# A Nanobody Against a Guanylate Kinase-like Domain: Edits in Question and Answer

The target is the guanylate kinase-like domain-containing protein from *Ralstonia solanacearum*.

Target sequence: MLIGGRSGCGKTSLVNALVLAHPQVYARVPSFTSRARRPGEGDTEYKFVTRDEMRGMHKRGELFSLDEAYGEYYGMSRREIENILAGGRFAAKEMHAKNHAVVRSTMPGTISVLLQLADERWENERGDFDPIRARRLAQDRQYYASLDLEQFEIVHRIAIGETPNVTAEILHVRLQMFRASHQQVCVTQDS

Starting nanobody, the first template: QVQLVESGGGSVQAGGSLRLSCAASGSISDFLTLAWFRQAPGKGREGVAVIAYRVYYADAVKGRFTISQDNAKNTLYLQMNSLKPEDTAMYYCAASRFINRRSGKILFGPDDYWGQGTQVTVSS

Modelled complex:
Amino acid sequence: MLIGGRSGCGKTSLVNALVLAHPQVYARVPSFTSRARRPGEGDTEYKFVTRDEMRGMHKRGELFSLDEAYGEYYGMSRREIENILAGGRFAAKEMHAKNHAVVRSTMPGTISVLLQLADERWENERGDFDPIRARRLAQDRQYYASLDLEQFEIVHRIAIGETPNVTAEILHVRLQMFRASHQQVCVTQDS
Amino acid sequence: QVQLVESGGGSVQAGGSLRLSCAASGSISDFLTLAWFRQAPGKGREGVAVIAYRVYYADAVKGRFTISQDNAKNTLYLQMNSLKPEDTAMYYCAASRFINRRSGKILFGPDDYWGQGTQVTVSS
């Protein structure tokens, strides 16, 4: 299961909330990166390794994929993903929507979720002074505004004031609906 | 807290027309998915028409029914033309802050917003 959405929409907080509330249903996918640890960053999202370590892990088949962004490597533990799935849990990962297609091609049962904000005004003004970061945020916003929504099994518009814990419970109900016993199906197949 | 209230139901002869309305107490533009469902006596509730990123219709109503929305009036509509006795049912509007898809179908859950329903009866 992949959680997409623009930067600052709460993807990481949602994955944390799902795993904390329902640990028997969801597990966070262990991830590795060669980028430097940021000040105050723990090990929750990433295990920090060298570029050479990432290449070695990839050569040994220990990574599900080896992605490169901004001159650094990113990868998910293949063995840990397999263990999570064998235990009957969702393997949960926040991931930019541009990368969901690669994961789906490798793992066809992947569920893609997109988060949208109900009101984008509060983030449009300025959050930081860095013009490079501001440009990247604008490009990211443009990417998600033109995105084909058909690639996602779930799209959720987050209400103003909706907390990550509330979003997690709502999403949990929606993921349960994929287990086939739910009613209230509004039909149409376009072929 | 959005409340949905249906109106425009009634009795009509086969071949007739009705227009159902669903008034929302809040902004209808906040929802990603708006739909009409129906339930005939002794049957399960079934989807009739939905507005999501596209408009979809059940096969039984294609070409006869039209779903539309008016965001300024916070109202969802179902125009029903060429009505048949098998269209007799309680009609419900529904709204969701989700698009939730499985196998080409759009799913609604009990946590979504539902109206109380309006009866449509088509006599031959």
């Amino acid at each position: 299961m992949l959680i997409g959405g623009r930067s600052g929409c709460g993807k990481t907080s949602l994955v944390n909330a799902l795993v904390l509330a329902h640990p028997q249903v969801y597990a966070r996918v262990p991830s590795f990166t060669s980028r430097a640890r940021r000040p105050g960053e723990g090990d929750t999202e990433y295990k920090f390794v060298t570029r050479d370590e990432m290449r070695g892990m990839h050569k040994r088949g220990e990574l599900f994929s080896l992605d490169e962004a901004y001159g650094e490597y990113y990868g998910m533990s293949r063995r840990e993903i397999e263990n999570i799935l064998a235990g009957g849990r969702f393997a949960a990962k926040e991931m930019h929507a541009k990368n969901h297609a690669v994961v789906r091609s490798t793992m066809p049962g992947t569920i893609s979720v997109l988060l949208q904000l109900a009101d984008e005004r509060w983030e449009n003004e300025r959050g930081d002074f860095d013009p490079i970061r501001a440009r990247r945020l604008a490009q990211d916003r443009q990417y998600y505004a033109s995105l084909d929504l058909e690639q996602f099994e779930i799209v959720h518009r987050i209400a103003i004031g909706e907390t990550p814990n509330v979003t997690a419970e709502i999403l949990h109900v929606r993921l349960q609906m994929f287990r086939a016993s739910h009613q209230q199906v509004c039909v149409t197949q376009d072929s | 807290q959005v409340q949905l209230v249906e109106s425009g139901g009634g009795s009509v002869q086969a071949g007739g027309s009705l227009r159902l309305s669903c008034a929302a107490s809040g902004s209808i533009s906040d929802f990603l998915t708006l739909a009409w469902f129906r339930q005939a006596p002794g049957k399960g509730r079934e989807g009739v028409a939905v507005i999501a990123y596209r408009v979809y219709y059940a096969d039984a109503v294609k070409g006869r029914f039209t779903i539309s929305q008016d965001n300024a009036k916070n109202t969802l509509y179902l125009q029903m033309n060429s009505l048949k006795p098998e269209d007799t049912a309680m009609y419900y509007c529904a709204a969701s802050r989700f698009i939730n898809r499985r196998s080409g179908k759009i799913l609604f859950g009990p946590d979504d917003y539902w109206g109380q329903g309006t009866q449509v009866t088509v006599s031959s």

Every structure and every effect described here is computed, not measured: each verdict rests on how a structure prediction model rates the interface.

1. Q: I'm planning to introduce L107F in CDR3 of the nanobody. What happens to binding?
A: Predicted binding stays put, so the template is unchanged. In the template, the binder's Leu107 packs against Met177 and Val185 of the target. Phe107 rests on the target's Gln183 instead. Both side chains are hydrophobic, so one modest packing contact probably makes up for the other.

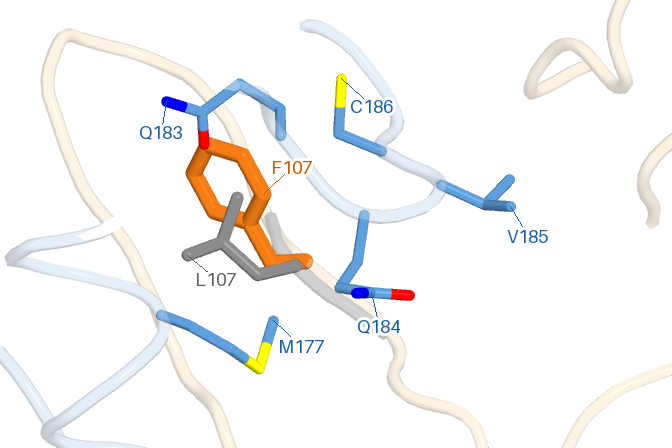
Close-up of L107F, with the old side chain in gray, the new one in orange, and target residues Met177, Gln183, Gln184, Val185 and Cys186 in blue. Throughout, dashed lines are the polar contacts of just the one model drawn; the text follows the consensus of the predictions, so the two can differ.

2. Q: True or false: the Y57T variant, edited in CDR2, is predicted to bind the target less tightly than the template does.
A: False; predicted binding is roughly equal, and the template stays as it is. The binder's Tyr57 only grazes Val187 and Thr188 of the target, and the smaller Thr57 has no lasting contact there at all. A likely reading is that little is lost because the tyrosine was contributing little.

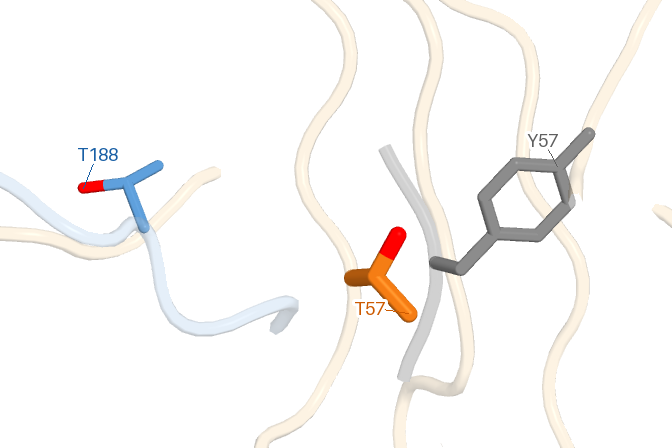
Close-up of Y57T beside target residue Thr188.

3. Q: Choose one label for the predicted effect of D112N, near the end of CDR3: beneficial, detrimental, or neutral.
A: Detrimental, by a plain margin, and the template is kept. The binder's Asp112 forms a salt bridge with the target's Arg174. Asparagine is close to aspartate in size but has no charge, so it cannot form that bridge. The loss of charge is the likely cause, though the model gives no dependable placement for Asn112.

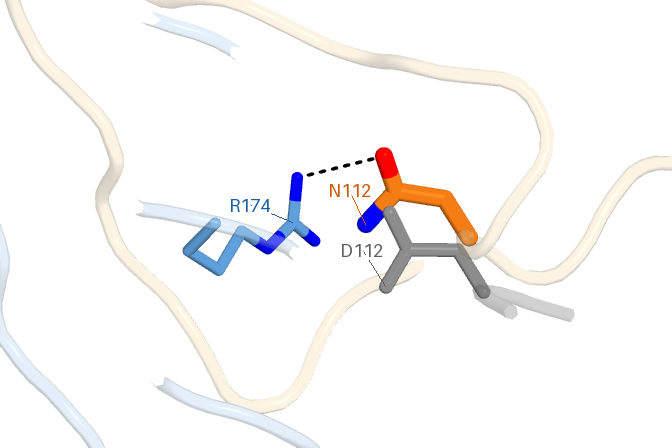
Close-up of D112N beside target residue Arg174.

4. Q: Is the interaction with the target likely to be reinforced by Y53D in CDR2?
A: Yes, it is predicted to be reinforced, and Y53D is carried into the new template. The contacts do not show why. The binder's Tyr53 packs on Leu149 and Glu150 of the target; Asp53 still packs on Leu149 but sits near the target's Asp148, which carries the same negative charge. Elsewhere, the binder's Asn100 loses its packing on Arg174, and the side chain of its Arg101 loses a hydrogen bond to the backbone of Glu150. On paper these are losses, so the gain remains unexplained.

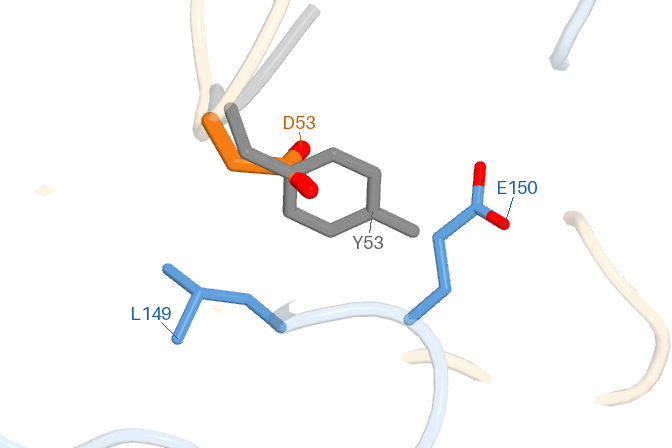
Close-up of Y53D with target residues Leu149 and Glu150.

5. Q: Does making L32Y in CDR1 and I99Y in CDR3 together sacrifice binding strength?
A: Yes, much predicted strength is sacrificed, and neither edit is kept. In the template, the binder's Leu32 packs on Val155, His156 and Arg157 of the target. Its Ile99 packs on Val155 and pairs with that residue backbone to backbone. With both tyrosines in place, the model cannot position either one reliably. This step alone cannot say which edit does the harm.

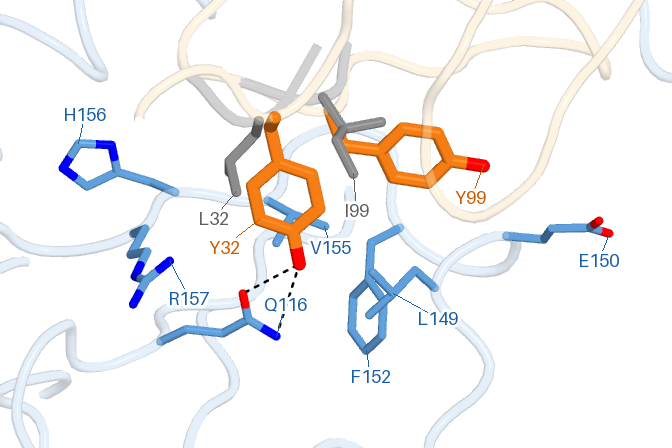
Close-up of L32Y and I99Y with target residues Gln116, Leu149, Glu150, Phe152, Val155, His156 and Arg157.

6. Q: Does L32Y, made alone in CDR1, improve complementarity at the interface with the target?
A: No, predicted binding worsens by a wide margin, and Leu32 stays in the template. The leucine packs on the target's Val155, His156 and Arg157, whereas the placement of Tyr32 is too uncertain to read. Tyrosine is larger and more polar, so it may not fit the leucine's place while the rest of the template is unchanged.

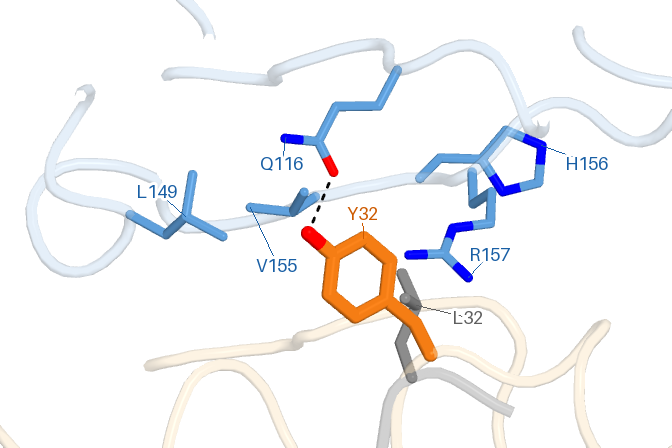
Close-up of L32Y with target residues Gln116, Leu149, Val155, His156 and Arg157.

7. Q: I'm planning to introduce I99Y alone in CDR3. What happens to binding?
A: Predicted binding decreases sharply, and the template keeps Ile99. So each of the two tyrosine edits is harmful on its own in this template. The binder's Ile99 packs on the target's Val155 and shares a backbone-to-backbone hydrogen bond with it. The bulkier tyrosine probably crowds this spot, although its modelled position is not reliable enough to confirm that.

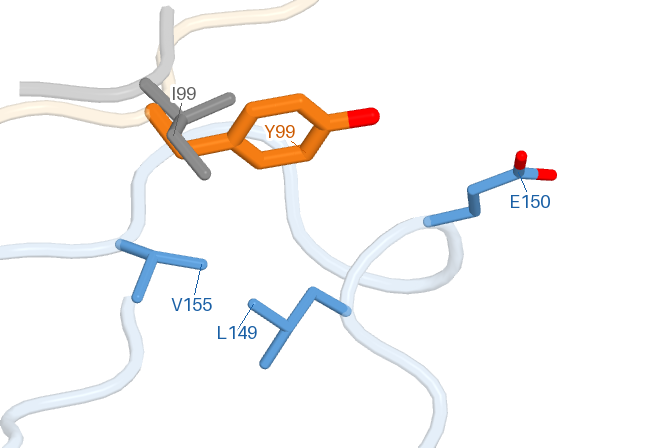
Close-up of I99Y with target residues Leu149, Glu150 and Val155.

8. Q: True or false: the variant with R97L and I99Y, both in CDR3, is predicted to bind the target less tightly than the template does.
A: True, it is predicted to bind far less tightly, and the template stands. The binder's Arg97 makes only light contact with Val155, His156 and Arg157 of the target, while Ile99 is firmly seated on Val155. I99Y is already very damaging alone, which may be enough to account for the result. What R97L does by itself cannot be told from this pair.

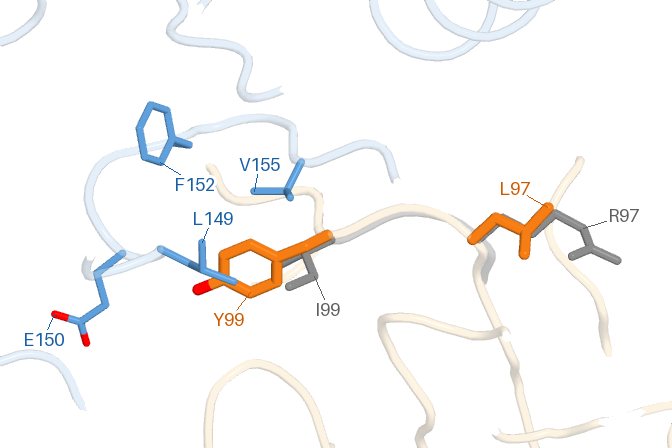
Close-up of R97L and I99Y with target residues Leu149, Glu150, Phe152 and Val155.

9. Q: Choose one label for the predicted effect of G109D in CDR3: beneficial, detrimental, or neutral.
A: Detrimental, and strongly so; Gly109 remains in the template. This binder glycine has no side chain and merely brushes the target's Met177. Aspartate adds both bulk and a negative charge next to that hydrophobic residue, which is a plausible reason for the drop. The model offers no trustworthy view of where Asp109 goes.

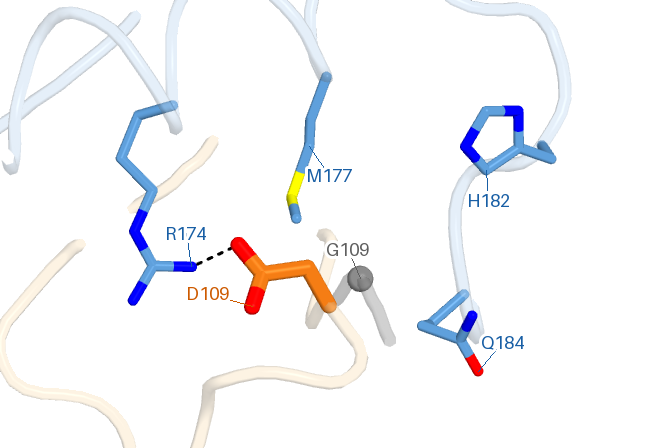
Close-up of G109D with target residues Arg174, Met177, His182 and Gln184.

10. Q: Is the interaction with the target likely to be reinforced by D111F in CDR3?
A: No, it is predicted to be badly undermined, and the template keeps Asp111. That binder aspartate forms a salt bridge with the target's Arg174. Phenylalanine is uncharged and cannot replace it, so the lost charge pairing is a reasonable explanation. The new ring itself has no clear modelled position.

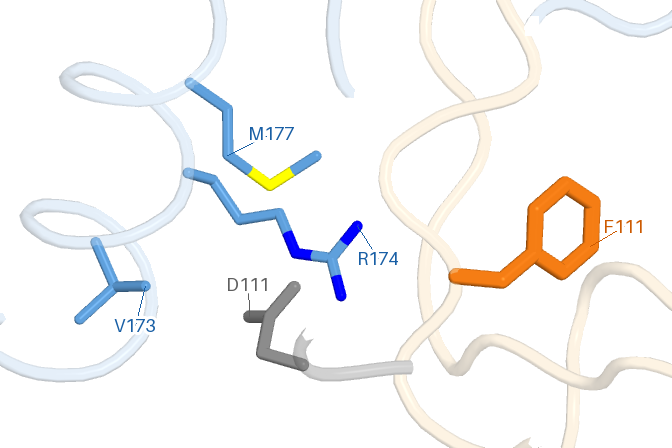
Close-up of D111F, with the variant laid onto the earlier design's pose, near target residues Val173, Arg174 and Met177.

11. Q: Does R101M in CDR3 sacrifice binding strength?
A: Yes, a great deal of predicted strength is sacrificed, and Arg101 stays. In the template, this binder arginine packs on Glu150 and Glu153 of the target and pairs backbone to backbone with Glu153. Methionine is also long but carries no charge, so it probably suits these two acidic neighbors poorly. Its placement is left unresolved, so the fate of the individual contacts is unknown.

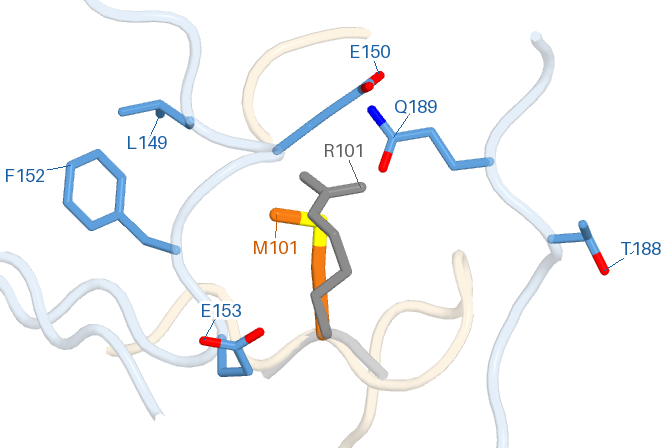
Close-up of R101M with target residues Leu149, Glu150, Phe152, Glu153, Thr188 and Gln189.

12. Q: Does N100R in CDR3 improve complementarity at the interface with the target?
A: No, predicted binding worsens greatly, and the template is left alone. The binder's Asn100 has only passing contact with Glu153, Arg174 and Met177 of the target. Arginine is much larger and brings a positive charge close to Arg174, which is also positive; crowding and repulsion may both play a part. No settled position for Arg100 emerges from the model.

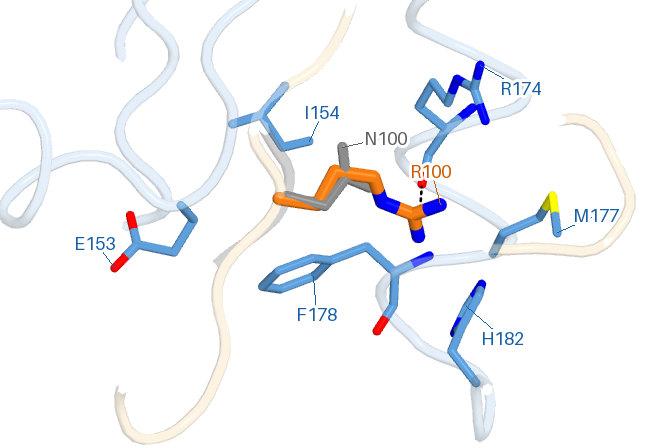
Close-up of N100R with target residues Glu153, Ile154, Arg174, Met177, Phe178 and His182.

13. Q: I'm planning to introduce S96P at the start of CDR3. What happens to binding?
A: Predicted binding decreases by a large amount, and Ser96 is retained. The contacts do not explain a fall of this size, because the binder's Ser96 does little more than graze the target's Arg174. Proline is a stiff residue and may disturb the shape of the loop, but that is only an inference, and the modelled pose is too unsure to test it.

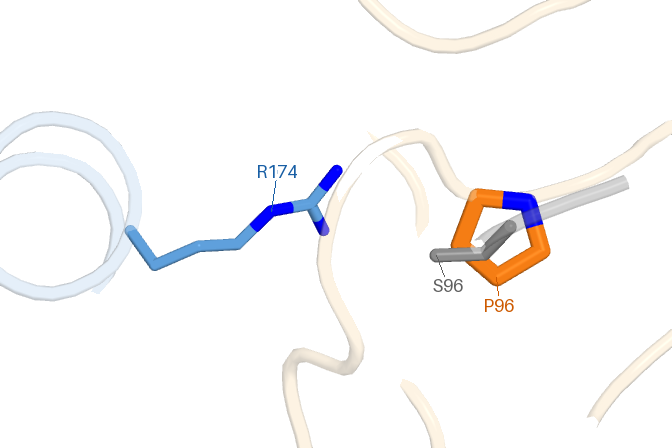
Close-up of S96P, with the variant laid onto the earlier design's pose, near target residue Arg174.

14. Q: True or false: the N100S variant, edited in CDR3, is predicted to bind the target less tightly than the template does.
A: False; it is predicted to bind more tightly, and N100S joins Y53D in the new template. The binder's Asn100 made only loose contact, but Ser100 hydrogen-bonds to the target's Arg174 and packs on Phe178. Other binder residues gain too: Ser96 bonds to Arg174, the Arg101 side chain reaches the backbone of Leu149, and Ile106 pairs backbone to backbone with Val187. A small, polar side chain seems to fit this spot well.

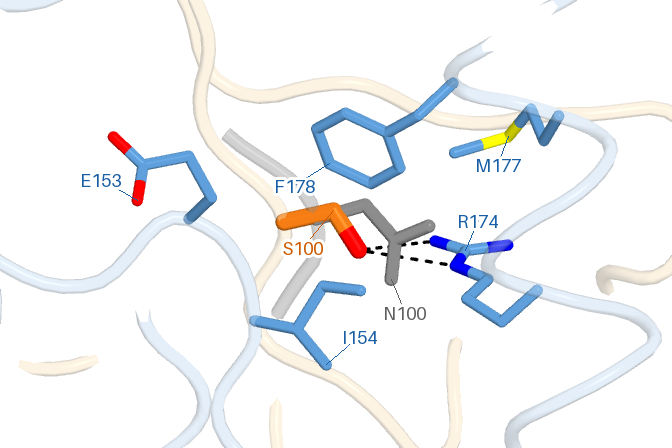
Close-up of N100S with target residues Glu153, Ile154, Arg174, Met177 and Phe178.

15. Q: Choose one label for the predicted effect of R101S in CDR3: beneficial, detrimental, or neutral.
A: Detrimental, by a plain margin, so the template keeps Arg101. This binder arginine now hydrogen-bonds to the backbone of Leu149 and to Gln189 of the target, and packs on Glu150 and Gln189. Ser101 keeps the backbone pairing with Glu153 and gains a side-chain bond to the backbone of Phe152, but the other contacts disappear. Serine is probably too short to replace them.

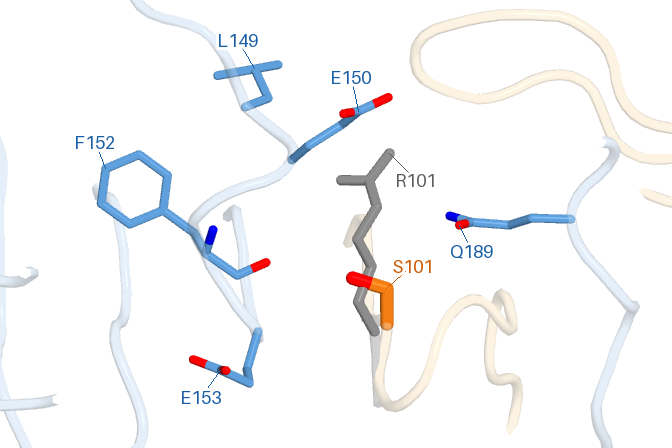
Close-up of R101S with target residues Leu149, Glu150, Phe152, Glu153 and Gln189.

16. Q: Is the interaction with the target likely to be reinforced by R101V in CDR3?
A: No, it is predicted to be undermined, and again Arg101 stays. Val101 only skims Phe152 and Glu153 of the target, and even the backbone pairing with Glu153 is gone. Elsewhere, the binder's Lys62 loses its salt bridge with Asp190 and Phe37 its packing on Val185. In partial return, Ser29 gains a backbone hydrogen bond to Arg157, and Asp53 is no longer crowded by Asp148. A short, nonpolar side chain likely cannot do the arginine's work.

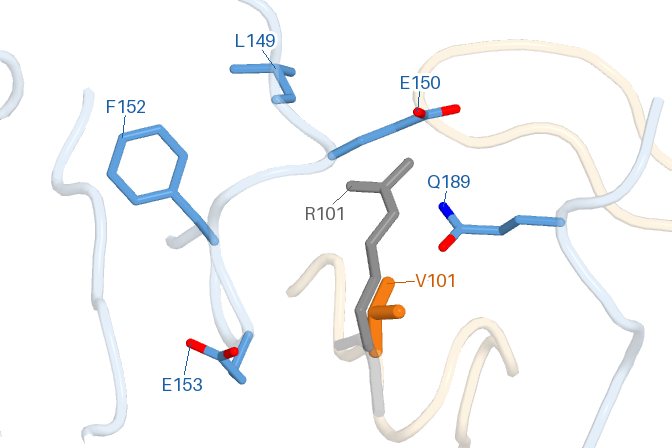
Close-up of R101V with target residues Leu149, Glu150, Phe152, Glu153 and Gln189.

17. Q: Does making L32Y in CDR1 and R97L in CDR3 together sacrifice binding strength?
A: No, predicted strength improves, and both edits enter the new template. Tyr32 keeps the leucine's packing on Val155, His156 and Arg157 of the target and adds both packing and a hydrogen bond to Gln116. The binder's Arg97 had only weak contacts; Leu97 makes a backbone hydrogen bond to His156. Ser96 loses its bond to Arg174. L32Y alone did badly in an earlier template, so the smaller Leu97 may make room for the tyrosine. However, N100S had also been added since then, and R97L has not been tried alone, so the credit cannot be divided.

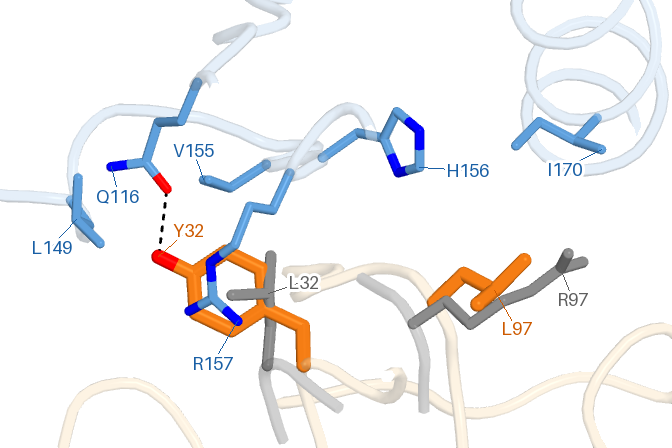
Close-up of L32Y and R97L with target residues Gln116, Leu149, Val155, His156, Arg157 and Ile170.

18. Q: Does F98D in CDR3 improve complementarity at the interface with the target?
A: No, predicted binding worsens, and Phe98 is kept. This binder phenylalanine packs on Ile154, His156, Ile170, Leu171 and Arg174 of the target. Asp98 retains only the packing on His156 and gains a salt bridge with Arg174, while the binder's Asp111 loses its own bridge to that arginine and Leu97 its backbone bond to His156. A small charged group is probably a poor substitute for an aromatic ring among hydrophobic residues.

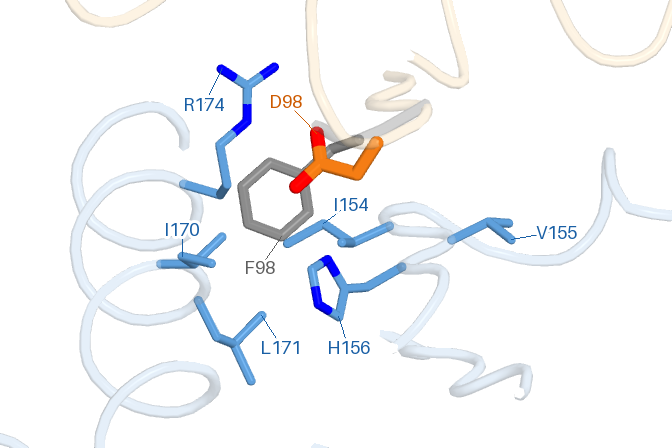
Close-up of F98D with target residues Ile154, Val155, His156, Ile170, Leu171 and Arg174.

The overall best design is the template from step 17, which carries Y53D, N100S, L32Y and R97L. It is predicted to bind far better than the starting nanobody, and its modelled interface is a confident one.

Final nanobody: QVQLVESGGGSVQAGGSLRLSCAASGSISDFYTLAWFRQAPGKGREGVAVIADRVYYADAVKGRFTISQDNAKNTLYLQMNSLKPEDTAMYYCAASLFISRRSGKILFGPDDYWGQGTQVTVSS

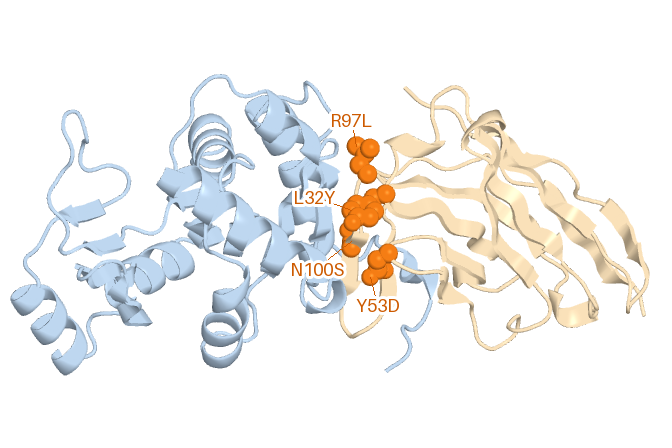
The whole final complex, with the target in pale blue, the binder in pale orange, and the side chains that differ from the start as orange spheres.

What does this target want from a binder? The predictions favor a CDR3 that combines hydrophobic packing with well-placed charge. At position 98 they favor a large aromatic side chain, set among the target's Ile154, Ile170 and Leu171; aspartate does worse there even with a salt bridge. At position 99 they favor isoleucine on Val155, and tyrosine is best avoided.

The target's Arg174 calls for negative charge from the binder. Asp111 and Asp112 both supply it in the final model, and the one replacement tried at each, both uncharged, is predicted to hurt. Position 100, close to the same arginine, favors a small polar residue: serine is predicted to beat asparagine, and arginine does badly.

Position 101 favors arginine, which reaches Leu149, Glu150 and Gln189. Methionine, serine and valine all fall short, so neither length alone nor a small polar group is enough. Gly109 and Ser96 are also best left alone, the latter at least where proline is concerned.

Some lessons are less certain. Tyrosine at position 32 looks favorable alongside Leu97 and Ser100, but not in the earlier template that lacked both. Asp53 is predicted to help for reasons the contacts do not reveal. Positions 57 and 107 tolerate the single replacement tried at each, so they look like less promising places to seek a gain.